# Designing a minibinder against the homeodomain protein Transposase C of IS166 from Bacteroidales

Target sequence: MTQAETLELLVATLQQTNANQSESIRKLTRQNEQLQNKLDELLAQVAWLNRQLFGRKSEKLSRLDPNQLSLFEQPANP

Starting binder sequence: QNRKIKRLYAILISLAQQNQSLIQKSIDLNQQQISILQEAMKAIEDDEEETKINESKLEKAQKQLAGTKKEKKSLSAFIAQLEEEAEELQ

A model of the two together, with the target as the first chain:
Amino acid sequence: MTQAETLELLVATLQQTNANQSESIRKLTRQNEQLQNKLDELLAQVAWLNRQLFGRKSEKLSRLDPNQLSLFEQPANP
Amino acid sequence: QNRKIKRLYAILISLAQQNQSLIQKSIDLNQQQISILQEAMKAIEDDEEETKINESKLEKAQKQLAGTKKEKKSLSAFIAQLEEEAEELQ
Repeated sequence: MTQAETLELLVATLQQTNANQSESIRKLTRQNEQLQNKLDELLAQVAWLNRQLFGRKSEKLSRLDPNQLSLFEQPANP
Repeated sequence: QNRKIKRLYAILISLAQQNQSLIQKSIDLNQQQISILQEAMKAIEDDEEETKINESKLEKAQKQLAGTKKEKKSLSAFIAQLEEEAEELQ
């Protein structure tokens, strides 16, 4: 093959490689969007659960005003 | 014909630089995917089957990242070779 013919073949190969890479990037982008959406949903569920559990604990802790050190000083194991 | 060969080298360098940019974006996306999977695995520790699926996806993404990084190094060397060959035609 001539030098020009070899270089023309390389151009065609790189054009195809760039097209394939672009498609792989689109696939990865869609996968990451789907994974992020699933993660956001899970984190929302965890936040909702934490609000249910810690909301009740916060109501109990608001009864433990700044003097709650006496609670910690009370021996749980007499 | 010398002018045609010089033009072909210029086209090749441009395409290889474009591919280098695409490879870098692929690396960034692979790293993002790994981060998302790691965070998801923390959020679903209780679901054993889902954890196994995410572990498999994570391993695949890590292997793909390593391979893509190797491609980046090879492409950098290839671009340097093309630039040297193009300069020799001056």

All structures and binding effects described here were predicted by computation, and none was measured.

## Round 1: L12I+Q33V

In the starting binder, L12 lay against target L7, L10 and V11, while Q33 hydrogen-bonded to target Q31 and N32 and touched L35. With L12I+Q33V, predicted affinity was much lower, and the starting design was kept.

I12 retained the contacts of leucine and also reached target L14, but V33 kept only the contact with L35. Binder L22 lost its packing against target I25, as did binder Q32 and I36 against target N32. Valine has no side-chain group for hydrogen bonding, and isoleucine branches closer to the backbone than leucine, so either mutation could have disturbed the fit.

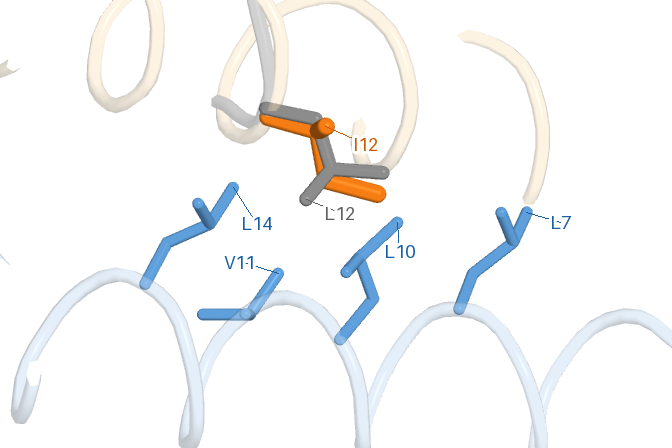
L12I with target L7, L10, V11 and L14, the old binder laid onto the new pose; in the close-ups, the old side chain is gray, the new one orange and target residues blue. Only one of the repeated predictions is pictured each time, with dashes for its possible hydrogen bonds; the text goes by what most predictions agree on, which may be fewer bonds.

## Round 2: A16R+I44M

Binder A16 only grazed target L14, and binder I44 rested on target L42. A16R+I44M was predicted to impair binding severely and was discarded.

The variant could not be placed reliably on the target, so its contacts offered no explanation. A long, charged arginine may be ill suited to a site beside a leucine, but its effect could not be separated from that of the methionine.

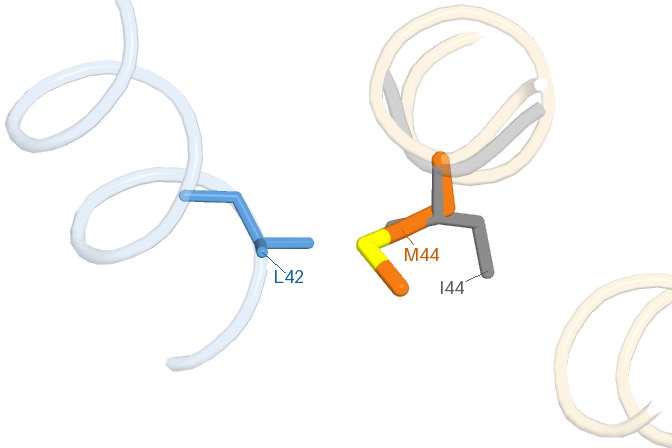
I44M with target L42, the variant laid onto the earlier design's pose.

## Round 3: I36Y

Binder I36 sat among target N32, L35, Q36 and L39. Its replacement by tyrosine was predicted to be deleterious, leaving the starting design in place.

Y36 gained a hydrogen bond to target Q36 but no longer reached L39. Its neighbors also suffered: binder Q32 lost its packing against target N32, binder Q33 its hydrogen bond to the same residue, and binder L37 its contact with target L35. The large ring probably disrupted the local fit, at a cost the new hydrogen bond did not repay.

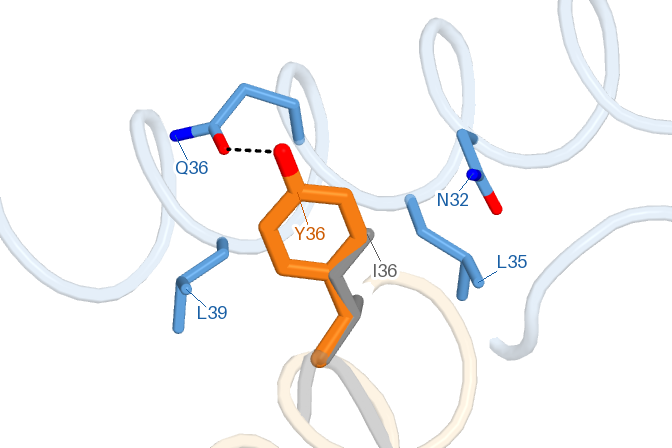
I36Y with target N32, L35, Q36 and L39, the old binder laid onto the new pose.

## Round 4: Q32E

Binder Q32 both touched and hydrogen-bonded to target N32. Q32E was predicted to be neutral and was not carried forward.

Glutamate, which is nearly the same shape as glutamine, preserved the packing but lost the hydrogen bond. This suggested that the bond contributed little on its own.

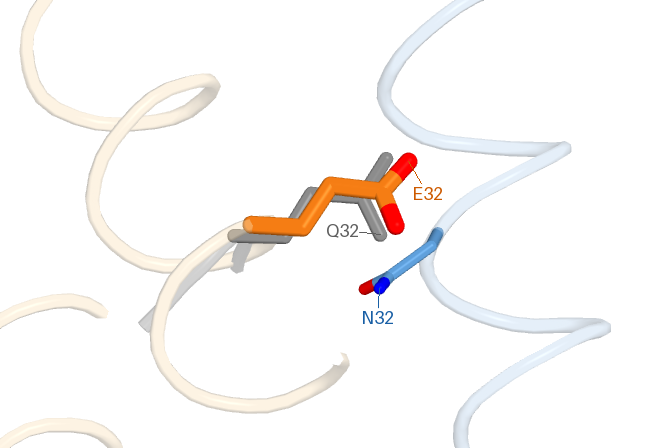
Q32E with target N32.

## Round 5: L8K+I23F

Binder L8 contacted target A4, L7 and E8, whereas binder I23 made only marginal contact with target Q21. The L8K+I23F variant underperformed the starting design in silico and was dropped.

K8 still touched target L7 and formed a salt bridge with E8, but it lost A4, and the existing salt bridge from binder K4 to target E8 disappeared. F23 settled against target Q21. Binder N19 gained hydrogen bonds to the backbone of target L14 and N18, while binder I36 lost target N32. The lysine appeared to trade one salt bridge for another while giving up nonpolar packing, although a cost from the phenylalanine could not be excluded.

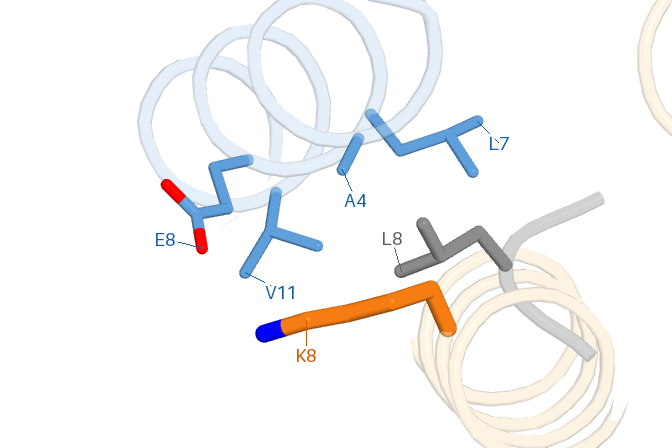
L8K with target A4, L7, E8 and V11.

## Round 6: L8V+K57Y

This round replaced binder L8, which touched target A4, L7 and E8, and K57, which lay on the binder's second helix with no consistent target contact. Together, L8V+K57Y were predicted to destabilize the complex, and neither was retained.

V8 reached only target L7, while Y57 found target F72. Farther along the interface, binder Q33 lost its hydrogen bond to target N32, and binder I36 and L37 lost contact with target N32 and L35, respectively. Valine may be too short to fill the space that leucine occupied, but it was not tested alone.

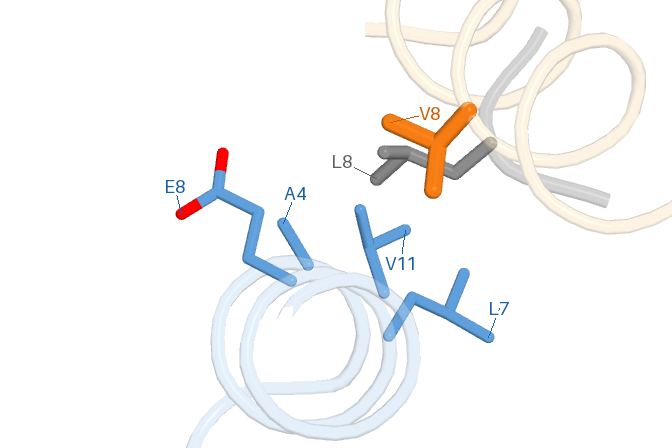
L8V with target A4, L7, E8 and V11.

## Round 7: Q18S

Binder Q18 formed a hydrogen bond with target N18. Shortening it to serine left predicted affinity essentially unchanged, and the starting design remained the best design so far.

The serine hydroxyl also hydrogen-bonded to target N18, so the length of glutamine did not appear to be needed here.

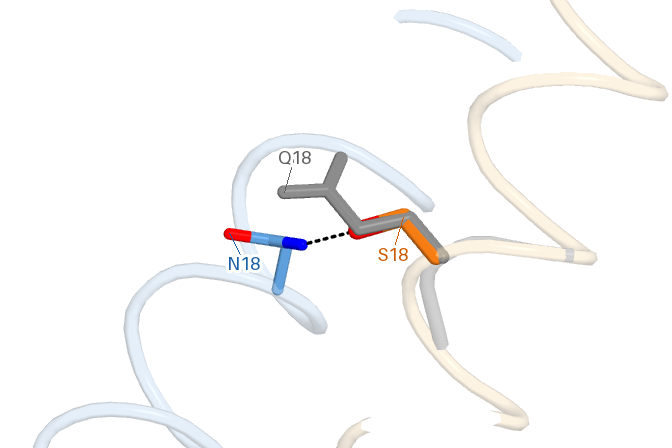
Q18S with target N18.

## Round 8: Q18K

Binder Q18, with its hydrogen bond to target N18, was next changed to lysine. The variant performed on a par with the starting design in silico and was not adopted.

K18 made no such bond and scarcely contacted target N18. The hydrogen bond therefore seemed dispensable, perhaps because binder L15 and N19 also hydrogen-bonded to that target residue.

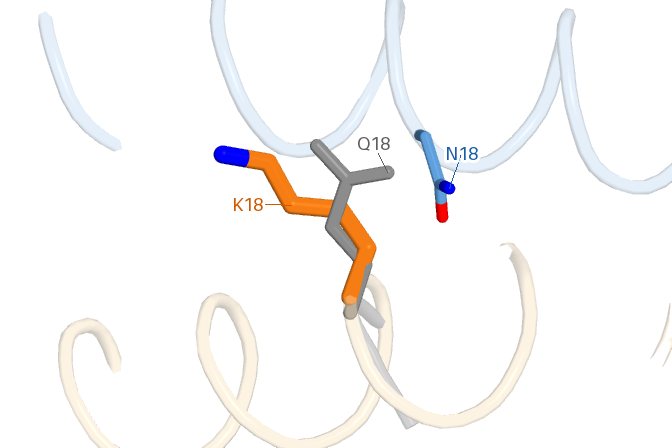
Q18K with target N18.

## Round 9: L12F

Binder L12, nestled against target L7, L10 and V11, was mutated to phenylalanine. This single mutation was predicted to be strongly deleterious and was rejected.

No trustworthy binding arrangement emerged for the variant. Because phenylalanine is also hydrophobic, the likely problem was shape: a broad, rigid ring may not fit among these aliphatic target side chains.

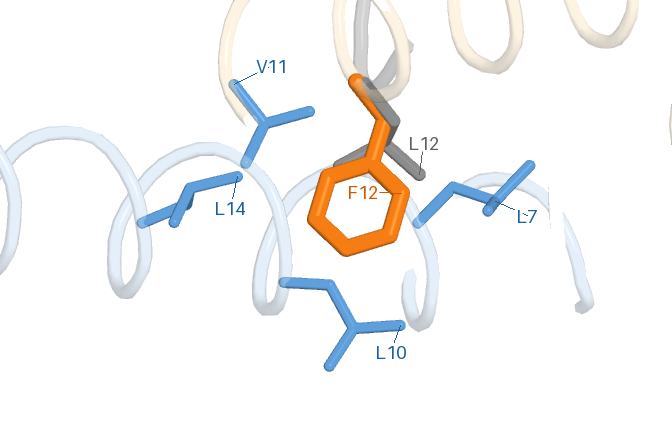
L12F with target L7, L10, V11 and L14.

## Round 10: K4N+L8R

Binder K4 formed a salt bridge with target E8, and binder L8, one helical turn away, lay against target A4, L7 and E8. Predicted affinity was far lower for K4N+L8R, so the starting design was again kept.

The position of the variant on the target was too uncertain for contacts to be assigned. Asparagine cannot form a salt bridge, and arginine brings a charge into a partly nonpolar site, so both mutations were plausible causes. Every variant that replaced L8 had fared worse in the predictions, though always with a second mutation present.

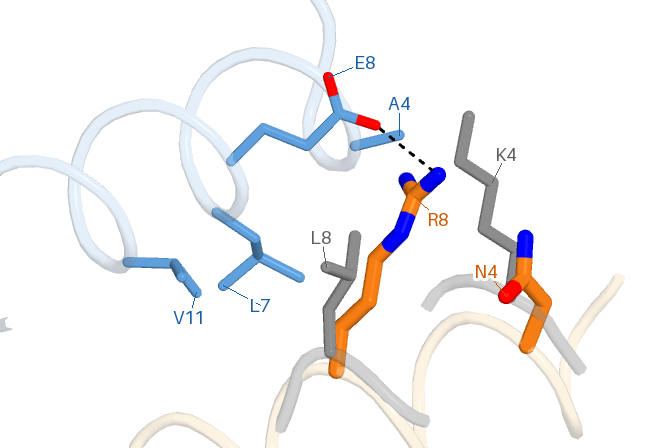
L8R and K4N with target A4, L7, E8 and V11.

## Round 11: Y9V+S26I

Binder Y9 leaned on target L7, and binder S26 lay just within reach of target I25 and L28. Y9V+S26I was predicted to impair binding and was set aside.

V9 still touched target L7, I26 made contact with target Q21 and I25, and binder I5 gained target L7. These added contacts did not explain the outcome. Valine may have covered L7 less well than the tyrosine ring, and both new residues are β-branched, a shape that helices tend to disfavor.

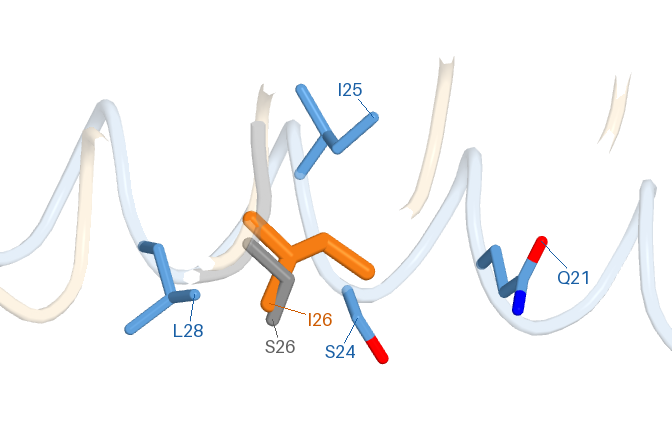
S26I with target Q21, S24, I25 and L28.

## Round 12: I44Q

Binder I44 contacted target L42 at one end of the interface. I44Q was predicted to improve binding, and the variant became the best design so far.

Q44 maintained the contact with target L42, and the adjacent binder A43 now touched L42 as well. Glutamine can pack through its methylene groups while presenting its amide to water, and it is more favorable in a helix than isoleucine. These properties may suit a position at the edge of the interface.

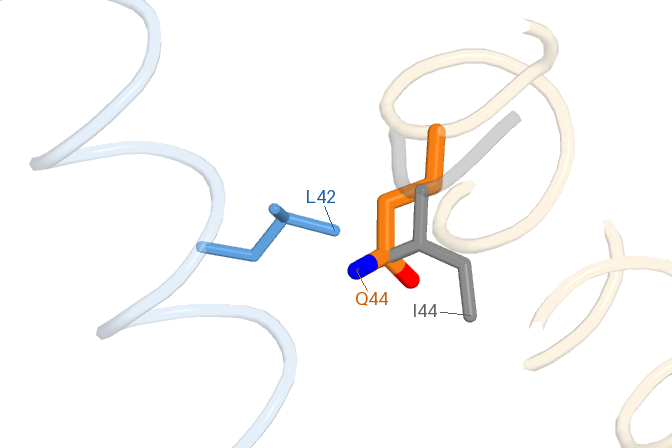
I44Q with target L42.

## Round 13: Q18M+I36V

In the I44Q design, binder Q18 hydrogen-bonded to target N18, and binder I36 touched target L35, Q36 and L39. Adding Q18M+I36V was predicted to destabilize the complex, so only I44Q was carried forward.

M18 had little contact with target N18. V36 kept the same partners as isoleucine, but binder Q32 lost its packing against target N32. Since Q18K had removed the hydrogen bond at no predicted cost, looser packing by the smaller valine was the more likely cause, although the two mutations were not separated.

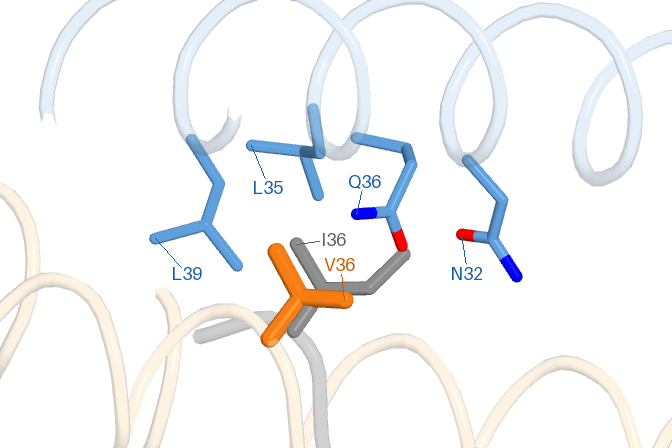
I36V with target N32, L35, Q36 and L39.

## Round 14: L12M

Binder L12, in contact with target L7, L10 and V11, was changed to methionine. The variant underperformed the best design so far in silico, and leucine was retained.

M12 kept those contacts and extended to target L14, which binder F78 now also touched. The contacts thus did not account for the decline, though it was milder than with phenylalanine. A flexible methionine may be accommodated more easily than a ring yet still fit less snugly than leucine.

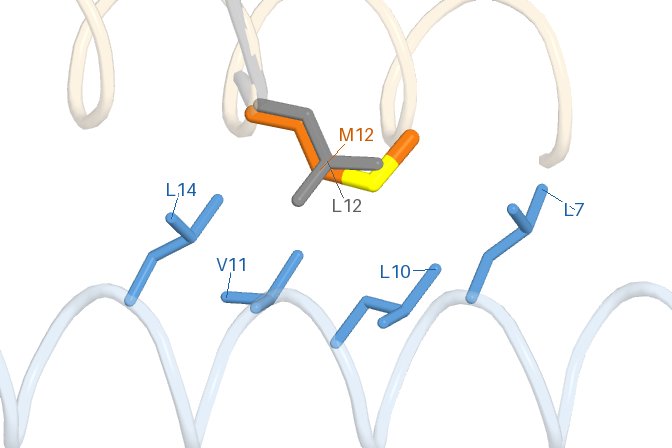
L12M with target L7, L10, V11 and L14.

## Round 15: L22N+K57W

Binder L22 lay against target N18, Q21 and I25, and binder K57 now sat near the like-charged target K38. L22N+K57W was predicted to have no appreciable effect and was not taken up.

N22 lost target N18 but still touched Q21 and I25 and added a hydrogen bond to Q21. W57 removed the like-charge pairing and contacted target F72. The partly polar surroundings of position 22 may accept an amide, or a loss at one position may have offset a gain at the other.

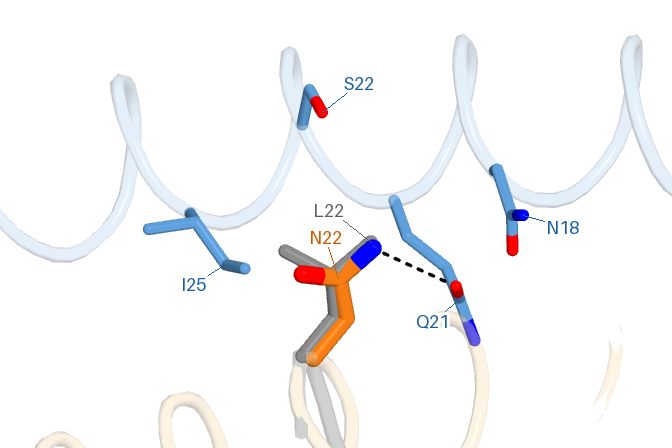
L22N with target N18, Q21, S22 and I25, the old binder laid onto the new pose.

## Round 16: Y9K+A16Y

Binder Y9 rested against target L7, and binder A16 only brushed target L14. With Y9K+A16Y, predicted affinity was lower, and the I44Q design was kept.

K9 still contacted target L7, and Y16, despite its size, engaged target L14 no more than alanine had. Binder L12 lost its contact with target L7. Weaker packing around L7 may explain the result, in keeping with the decline seen with Y9V+S26I, but neither position was varied alone.

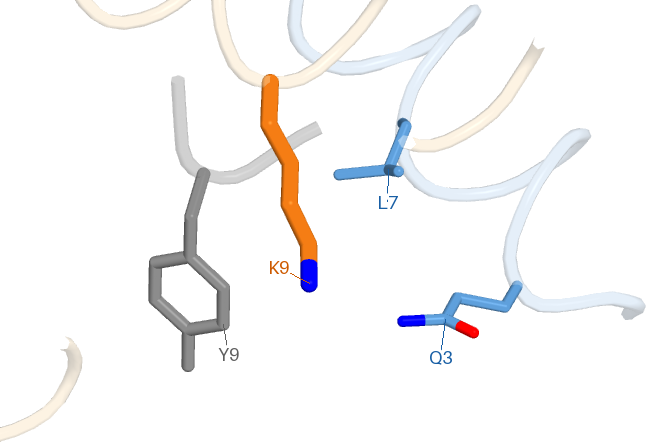
Y9K with target Q3 and L7, the old binder laid onto the new pose.

## Round 17: K4R

Binder K4, the salt-bridge partner of target E8, was replaced by arginine. The substitution was predicted to be neutral, and lysine was kept.

R4 formed the same salt bridge, suggesting that either long, positively charged side chain could serve here.

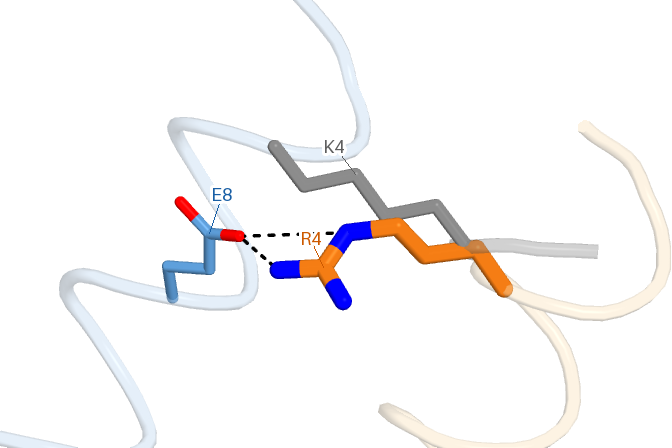
K4R with target E8.

## Round 18: Q18E+A40L

Binder Q18 hydrogen-bonded to target N18, while the small binder A40 made only glancing contact with target L39 and L42. Q18E+A40L was predicted to be beneficial, and both mutations were added to the I44Q design.

E18 lost the hydrogen bond and hardly reached target N18. L40 made contact with target L35, K38 and L39, while binder I36 lost target L39 and binder A43 lost target L42. Leucine plausibly filled a largely nonpolar space that alanine had left open. The predicted tolerance of position 18 to serine and lysine also pointed toward A40L, but no variant isolated its contribution.

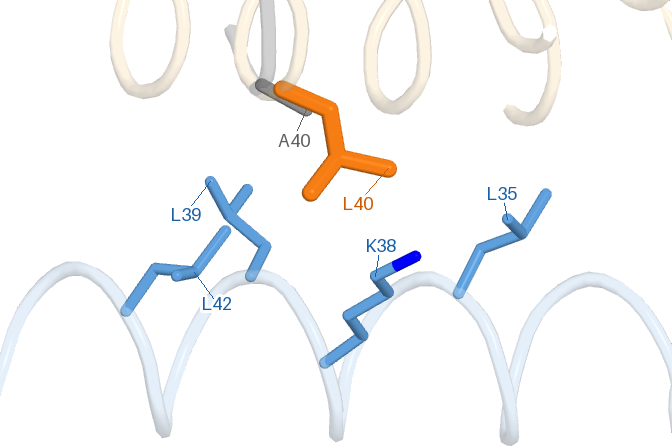
A40L with target L35, K38, L39 and L42.

## Final design

The best design overall carried Q18E+A40L+I44Q. Its predicted affinity was much higher than that of the starting design, and its interface was modelled with confidence.

Final binder sequence: QNRKIKRLYAILISLAQENQSLIQKSIDLNQQQISILQELMKAQEDDEEETKINESKLEKAQKQLAGTKKEKKSLSAFIAQLEEEAEELQ

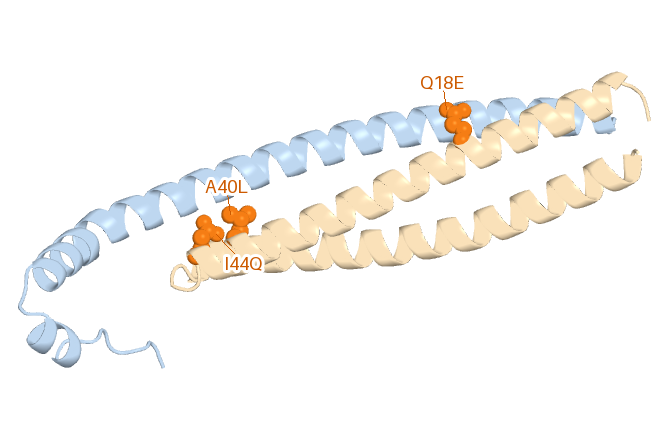
The whole final complex, with the target in pale blue, the binder in pale orange and the side chains that differ from the start as orange spheres.

## What the predictions favor for this target

The predictions favored a long binder helix running along the helical face of the target from Q3 to L42. In the final model, the binder's second helix added a salt bridge from E50 to target K38 and a contact from F78 to target L10.

Aliphatic side chains of the right shape carried much of the interface. Binder L8, I11, L12 and L15 covered the patch around target L7, L10, V11 and L14, with binder Y9 alongside L7. The evidence was clearest for leucine at position 12, where phenylalanine and methionine were each predicted to impair binding. Binder L22 and L29 covered target I25, and binder I36, L37 and L40 gathered around target L35, with L40 also reaching L39. Isoleucine was preferred to tyrosine at position 36, leucine at position 40 was part of a predicted improvement, and glutamine was preferred to isoleucine at position 44.

Polar side chains met the polar parts of the target. Lysine or arginine at binder position 4 paired with target E8, binder N19 hydrogen-bonded to target N18 and Q21, and binder Q33 to target Q31 and N32. Binder positions 18 and 32 appeared more permissive, each giving up a hydrogen bond at no predicted cost.

The predictions argued against aromatic rings at binder positions 12 and 36. Less firmly, because the mutations came in pairs, they disfavored a short or positively charged residue at position 8, a bulky one at position 16, and the loss of Y9 or Q33. Added contacts alone were a poor guide, since several variants gained them and still underperformed in silico.